Reshaping a nanobody against the PKHD-type hydroxylase Bind_0236

A phenylalanine flanked by two glycines marked this site on the Fe2OG dioxygenase domain of Bind_0236, a PKHD-type hydroxylase from Beijerinckia indica subsp. indica. The binder was a 126-residue nanobody. All structures and binding effects described here came from computation, with nothing measured at the bench.

Target sequence: TIFPPLFNRYDVGMGFGTHVDTAVRRNLDGSLRIRTDVSATLFLAGPEDYDGGELTIEDTYGTHSVRLPAGDLIIYPADSLHFVSPVTRGSRIASFFWIQS

Starting nanobody: EVQLLESGGGLVQAGDSLRLSCAASGRTDRILTMGWFRQAPGKEREFVAAIFGYNDSTYYADSVKGRFTISRDNAKNTVYLQMNSLKPEDTAIYYCAALVNGGPFNLLYEDAYDYWGQGTQVTVSS

Modelled complex:
């Protein structure tokens, strides 16, 4: 299941602080937990259109910072710590959404 | 908790330089950004400069760009503001600030910052 995608634009100074995306919801009797399992970011601005604005993801093997080409998608576990560094030039435009397996 | 302690303020003449320091202590491992704001008498606190801790990217208000330089000593959790070519309009109380909270932010605005120092006075005479 894919939640409807959201869009954002980061102008100079804007970023997103360190967090995880996991949301845990319970059904009415508490027997089922519904989670956002996979986070996805679709890059809509190319890396030449902005500076900074790197998506940085921490996992067990290290830290990954990315600014992928427009049209590229990255997926990562929703419970990974991540942040978007503040933009220093231009505008970062991306779509993000969650995938429930 | 994070505590911030500014130092280095003083009285100087126009054209002089000063260097401000801001030492962070406490739970500094989650500081994402450190910055400087200033408040002149009768004015609102305004953004001066900020440095993003992950990659040392720097941000400056237009009024200080080219004259002020923000830098960081990673080993000491200390941020510096080198202020060159000072003008009387730079007279203000300078505040150090730290951003640690998750979620969206704009580092140019004071409401993004979670912890603040007590301020250090900089006075620039003609």
């Amino acid at each position: 299941t894919i939640f409807p995608p959201l869009f954002n634009r980061y102008d100079v100074g804007m970023g997103f602080g360190t967090h995880v995306d996991t949301a845990v919801r319970r059904n009415l009797d508490g027997s089922l937990r519904i989670r956002t399992d996979v986070s996805a970011t679709l890059f809509l601005a190319g890396p030449e259109d902005y500076d900074g604005g790197e998506l940085t993801i921490e996992d067990t093997y290290g830290t990954h910072s990315v600014r992928l080409p427009a049209g590229d998608l990255i997926i990562y576990p929703a419970d990974s710590l991540h942040f978007v560094s503040p933009v220093t030039r231009g505008s970062r435009i991306a779509s993000f959404f969650w995938i429930q397996s | 908790e994070v505590q911030l302690l500014e130092s280095g303020g003083g009285l100087v003449q126009a054209g002089d330089s000063l260097r401000l320091s801001c030492a962070a202590s406490g739970r500094t491992d989650r500081i994402l950004t450190m910055g400087w704001f200033r408040q002149a008498p009768g004015k609102e606190r305004e953004f001066v400069a900020a440095i993003f801790g992950y990659n040392d990217s720097t941000y400056y208000a237009d009024s200080v760009k080219g004259r002020f330089t923000i830098s960081r000593d990673n080993a000491k959790n200390t941020v510096y503001l080198q202020m060159n070519s000072l003008k009387p309009e730079d007279t203000a109380i300078y505040y150090c600030a730290a951003l640690v909270n998750g979620g969206p932010f704009n580092l140019l605005y004071e409401d993004a910052y979670d912890y603040w120092g007590q301020g250090t006075q900089v006075t620039v005479s003609s």

Numbering is sequential along each chain, not by an antibody scheme. Initially, CDR3 ran alongside the strand carrying the target's F16, with binder G103, F105 and L107 forming backbone hydrogen bonds to target G17, G15 and G13, respectively. From CDR2, F52, Y54 and Y59 met a second target segment, spanning F83 to T88. Each design was built on the current lead, the best sequence up to that point, and compared with it.

The first design, P104Q/F105L in CDR3, was predicted to diminish binding sharply. P104 had rested on target F16, while F105 had lain against target G15, F16, G17 and P86. The variant could not be placed reliably. Leucine keeps the hydrophobic character but lacks a flat ring, and losing proline loosens the loop, so either substitution could have contributed.

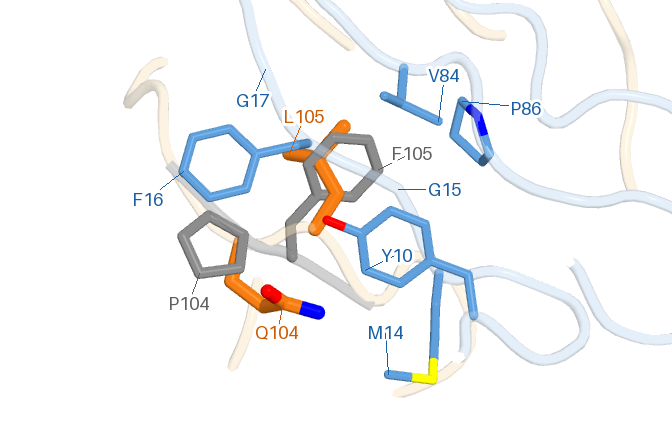
P104Q/F105L near target G15, F16 and P86, with old side chains in gray, new ones in orange and target residues in blue. The close-ups each come from a single predicted structure, whose polar contacts are dashed; some don't hold up in repeat predictions, and the text doesn't count them.

F105E/N106Q was also expected to diminish binding greatly, and yielded no dependable pose. N106 had touched target M14, and glutamine lengthened that amide only modestly. The harsher change was probably the glutamate, which offered a charge to a nonpolar patch previously covered by a phenyl ring.

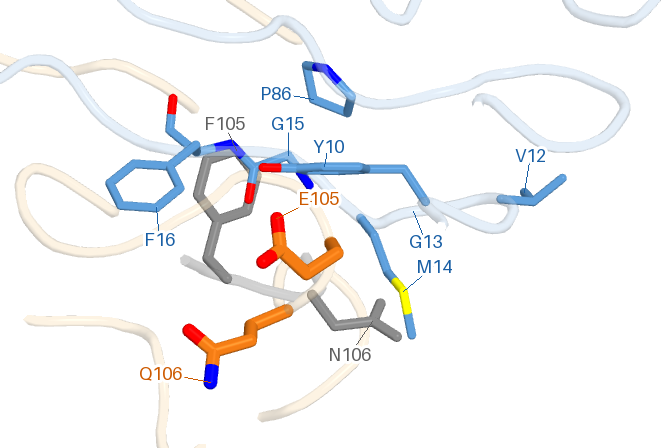
F105E/N106Q laid onto the earlier design's pose, near target M14, F16 and P86.

In CDR2, F52M/S57N diminished predicted binding. F52 had sat against target F83, S85 and P86, whereas S57 only grazed target T88. The new arrangement was uncertain, but a flexible methionine may have covered that surface less well than a rigid ring.

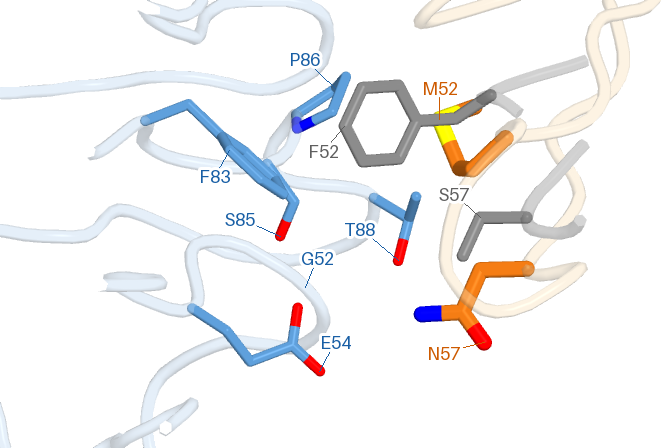
Binder F52M/S57N beside target F83, S85, P86 and T88.

G102K/N106G was likewise predicted to diminish binding. G102 had lain at the fringe of target G17 and T18, and N106 against target M14. Removing the asparagine side chain or restricting the turn at 102 could have unsettled CDR3, though no pose was firm enough to show how.

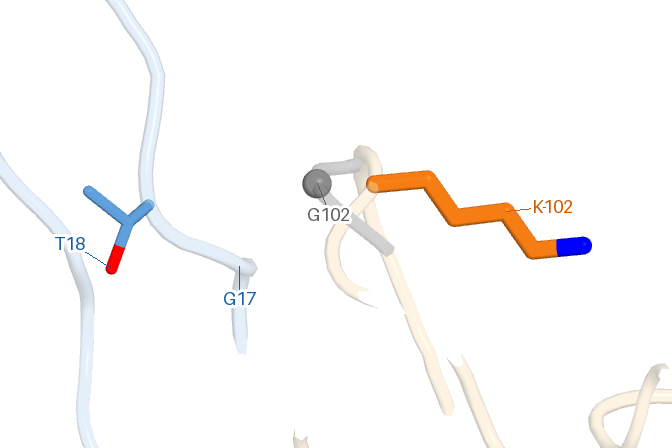
G102K next to target G17 and T18.

With G103S/F105L, modelled binding diminished steeply. Both positions had hydrogen-bonded to the target strand through their backbones, and the variant found no clear placement. Serine and leucine can in principle make those same bonds, so the cost may have lain in loop shape or in the missing ring.

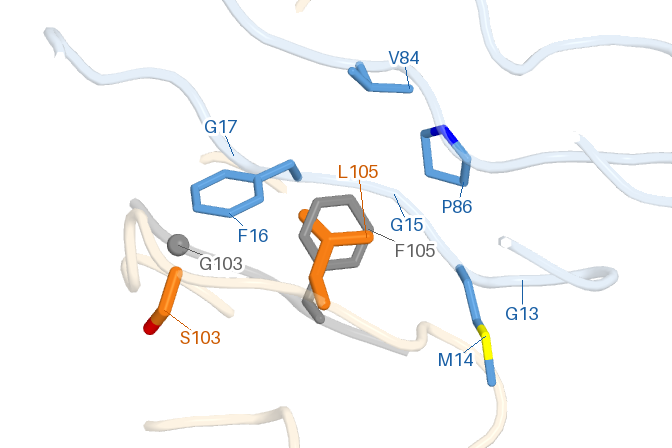
G103S/F105L along target G15, F16 and G17.

F52Y/P104E was predicted to boost binding and became the current lead. E104 kept the contact that proline had made with target F16, and also reached target Y10, packing against it and accepting a hydrogen bond. Y52 stayed on target S85 and P86 but left F83, and binder F105 lost touch with target G17. A carboxylate suits a tyrosine hydroxyl, making that bond a plausible source of the gain, although neither substitution was tried alone.

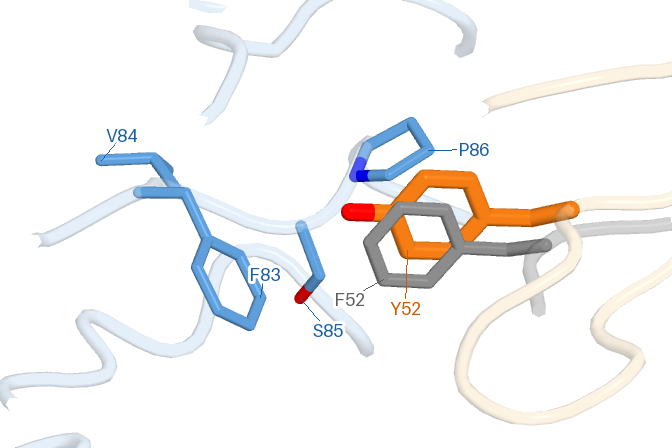
F52Y beside target F83, S85 and P86.

Y54G/F105Y boosted computed binding further, and both substitutions were carried forward. Glycine gave up the contact between binder Y54 and target F83. Y105 preserved the backbone bond to target G15 and the packing on G15 and F16, though not on P86. Meanwhile, binder Y59 gained a hydrogen bond to the backbone of target V87. Removing a bulky CDR2 side chain may have let the nanobody settle differently, or the new hydroxyl at 105 may have helped.

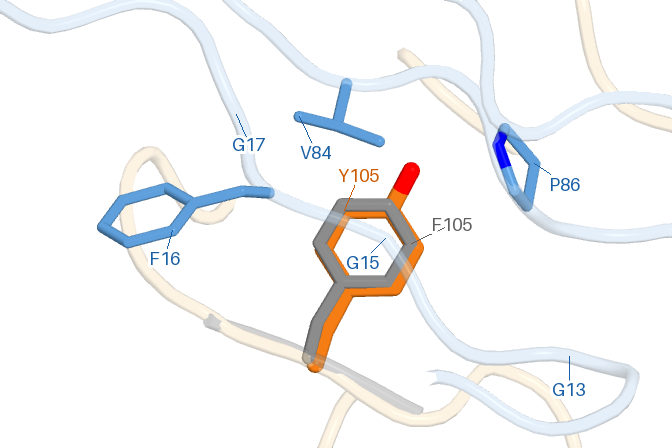
F105Y against target G15 and F16, with P86 nearby.

For Y105G/L108Y, the prediction was greatly diminished binding. Glycine stripped away the ring that had covered target G15 and F16, while tyrosine enlarged a residue that had only brushed target V12 and G13. No convincing complex emerged, suggesting that added bulk at the edge could not replace a ring at the center.

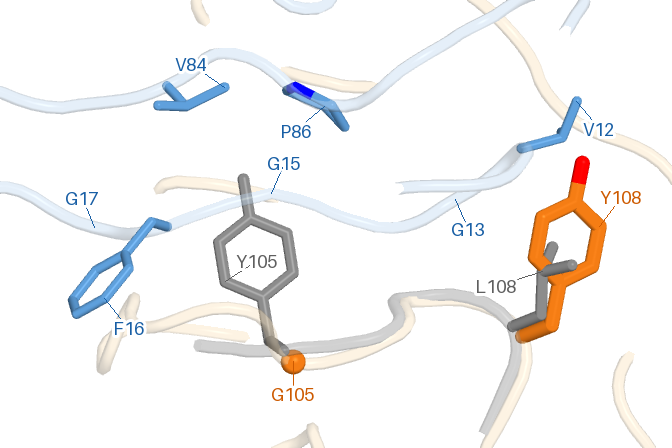
Y105G/L108Y laid onto the earlier design's pose, near target V12, G13, G15 and F16.

Y52V/Y105S was expected to diminish binding heavily as well. It removed the binder's rings from both target S85/P86 and target G15/F16, leaving the orientation unresolved. Serine retains a hydroxyl, but neither it nor valine offers anything like tyrosine's broad face.

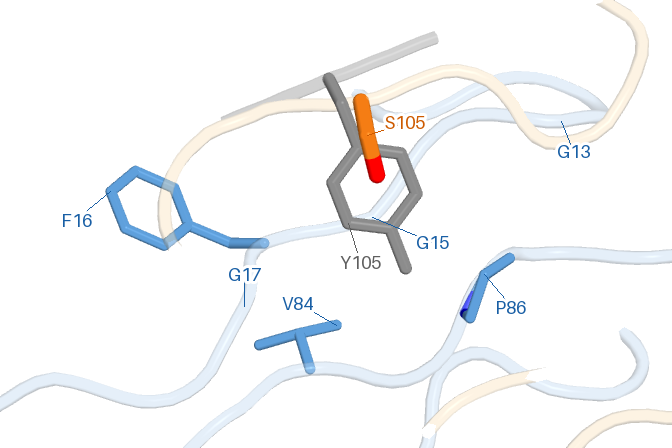
Y105S near target G15, F16 and P86.

A large drop in predicted binding also followed G103Q/Y105T. These positions had paired with the backbone of target G17 and G15, and the variant had no trustworthy pose. Threonine generally favors extended strands, but it was probably too short to cover the surface beneath the tyrosine.

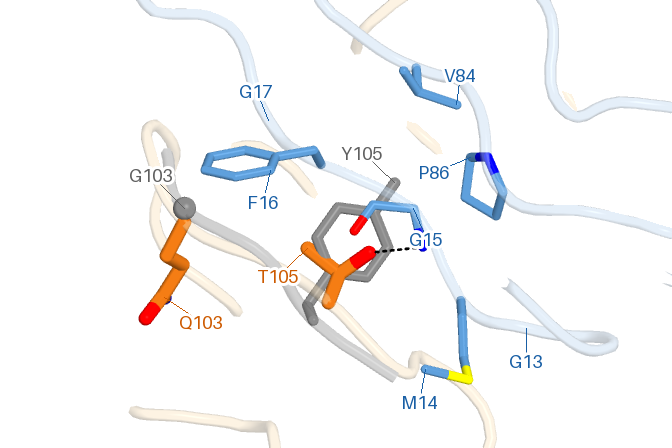
G103Q/Y105T along target G15, F16 and G17.

Y105I/N106Q was predicted to diminish binding severely. The original residues had covered target M14 through F16, and their replacements could not be positioned with confidence. Unless the glutamine was responsible, hydrophobicity alone seemed insufficient at 105: a branched side chain would lie less snugly over a glycine than a flat ring does.

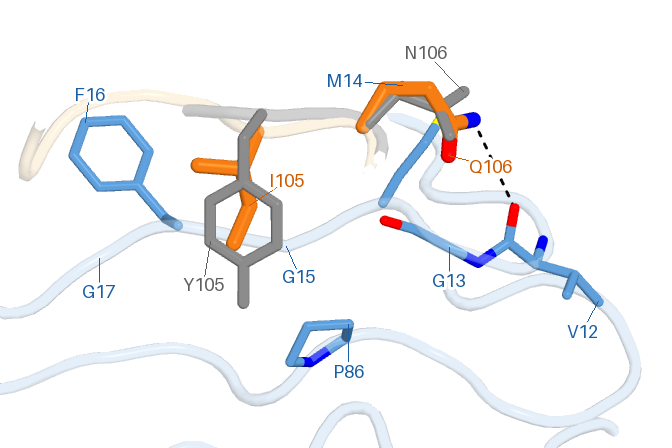
Y105I/N106Q near target M14, G15 and F16.

G103N/Y105F diminished modelled binding too, though less drastically. Both backbone bonds survived, and F105 packed on target G15, F16 and P86. However, binder Y59 lost its packing on target G13 and V87 and its hydrogen bond to the V87 backbone. That bond had appeared with Y105 and now vanished with its removal, hinting that the tyrosine helped seat Y59, but the asparagine could also have been responsible.

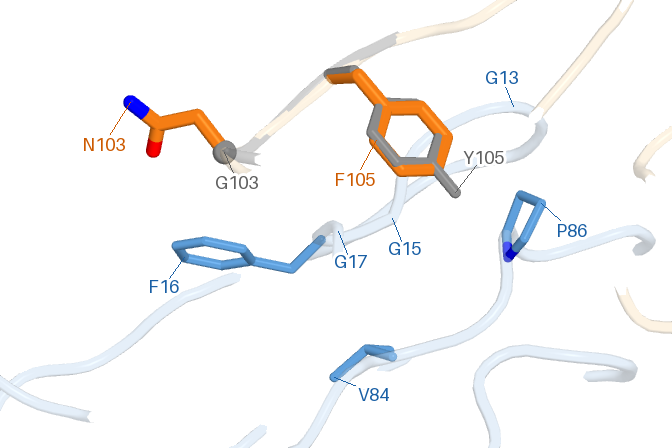
G103N/Y105F beside target G15, F16, G17 and P86.

G103R/Y109K was predicted to boost binding and took over as the current lead. R103 kept the backbone bond to target G17, showing that glycine was not required there, and position 109 had no persistent target contact before or after. Binder N101 gained a hydrogen bond to the backbone of target T18. Neither new side chain had an evident partner, so the benefit may have come indirectly, through loop conformation or overall charge.

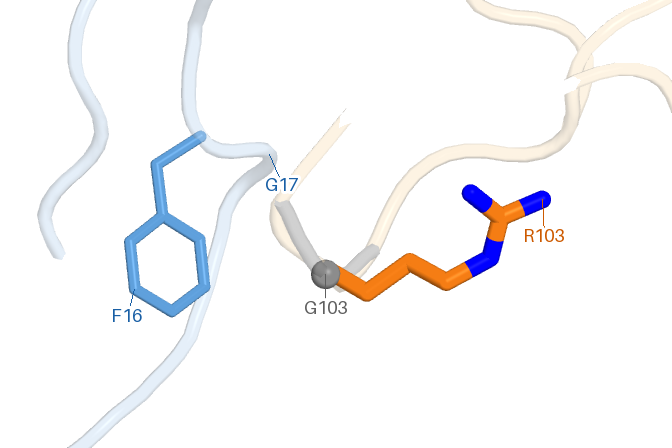
G103R next to target F16 and G17.

Y105R/L108I sharply diminished predicted binding. In the current lead, Y105 lay on target G15, F16 and P86, and L108 had settled against target V12 and G13. The variant lacked a credible pose. Arginine has a planar tip, but its charge and flexibility probably suited this patch poorly, and isoleucine's different branching may have added to the cost.

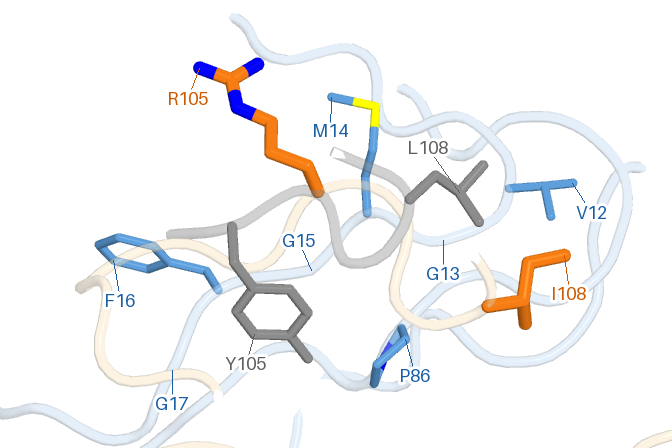
Y105R/L108I near target V12, G13, F16 and P86.

Y52E/N101A was computed to diminish binding by a wide margin. E52 still touched target P86 but no longer S85. N101 had hydrogen-bonded to target T18, including its backbone, whereas alanine merely skimmed G17. Binder Y59 also lost its packing on target G13 and P86 and its bond to the P86 backbone. The damage thus reached both CDR2 and CDR3, consistent with the loss of an aromatic support and a polar anchor together.

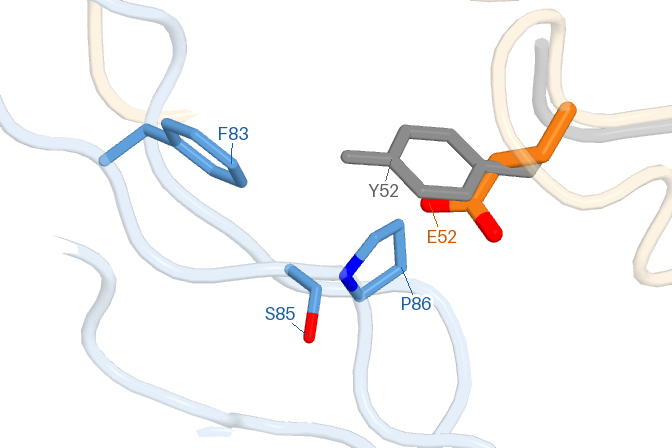
Y52E beside target F83, S85 and P86.

The modelled effect of L32T/L108S was much diminished binding. L32, in CDR1, had only just reached target G17, while L108 had covered target V12 and G13; neither smaller, polar replacement held a contact. Binder Y105 gained packing on target M14, but Y59 came away from target V87 and N101 lost its bond to the T18 backbone. The leucines may have helped position the loops as well as supplying hydrophobic surface.

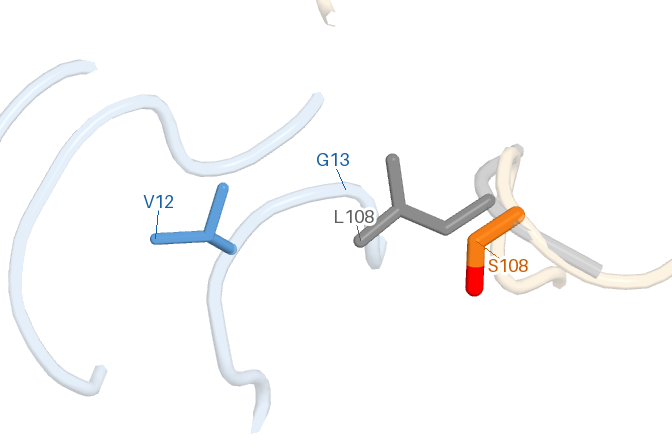
L108S near target V12 and G13.

S57N/Y59D was predicted to diminish binding greatly, with no well-defined complex. S57 had been marginal to target T88, but Y59 had spanned target V12, G13, P86, V87 and T88 and hydrogen-bonded to the backbone of P86 and V87. A short, charged aspartate could hardly bridge those two segments, making it the likelier cause.

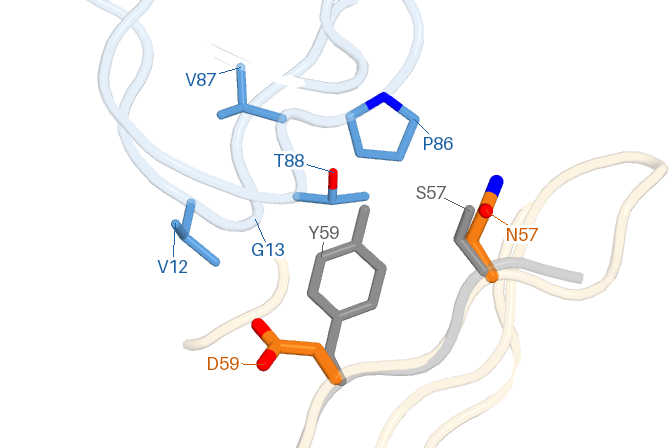
S57N/Y59D laid onto the earlier design's pose, near target V12, G13, P86, V87 and T88.

The best design overall carried F52Y/Y54G/G103R/P104E/F105Y/Y109K. Its interface was modelled with confidence, and it was predicted to bind far better than the starting nanobody.

Final nanobody: EVQLLESGGGLVQAGDSLRLSCAASGRTDRILTMGWFRQAPGKEREFVAAIYGGNDSTYYADSVKGRFTISRDNAKNTVYLQMNSLKPEDTAIYYCAALVNGREYNLLKEDAYDYWGQGTQVTVSS

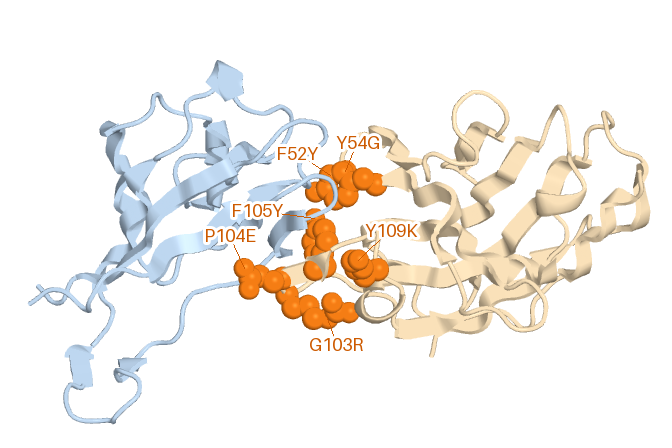
The whole final complex, with the target in pale blue, the binder in pale orange and side chains that differ from the start as orange spheres.

For this target, the predictions favored a CDR3 whose backbone at 103, 105 and 107 paired with target G17, G15 and G13, with an aromatic ring at binder 105 over target G15, F16 and P86. Tyrosine was present there in the best design and phenylalanine was accommodated, while every nonaromatic replacement came with a large predicted loss. Around that center, they favored glutamate at 104 for target Y10, asparagine at 101 for T18 and at 106 for M14, and leucines at 107 and 108 along the V12/G13 loop. Position 103 had room for arginine. In CDR2, they favored an aromatic residue at 52 against target S85 and P86 and a tyrosine at 59 bridging both target segments, whereas the ring at 54 was dispensable.

Because substitutions always came in pairs, these individual preferences remain inferences. The predictions argued most clearly against trading the rings at 52, 59 and 105 for small, aliphatic or charged side chains, and also against trimming away the contacts made by N101 and L108.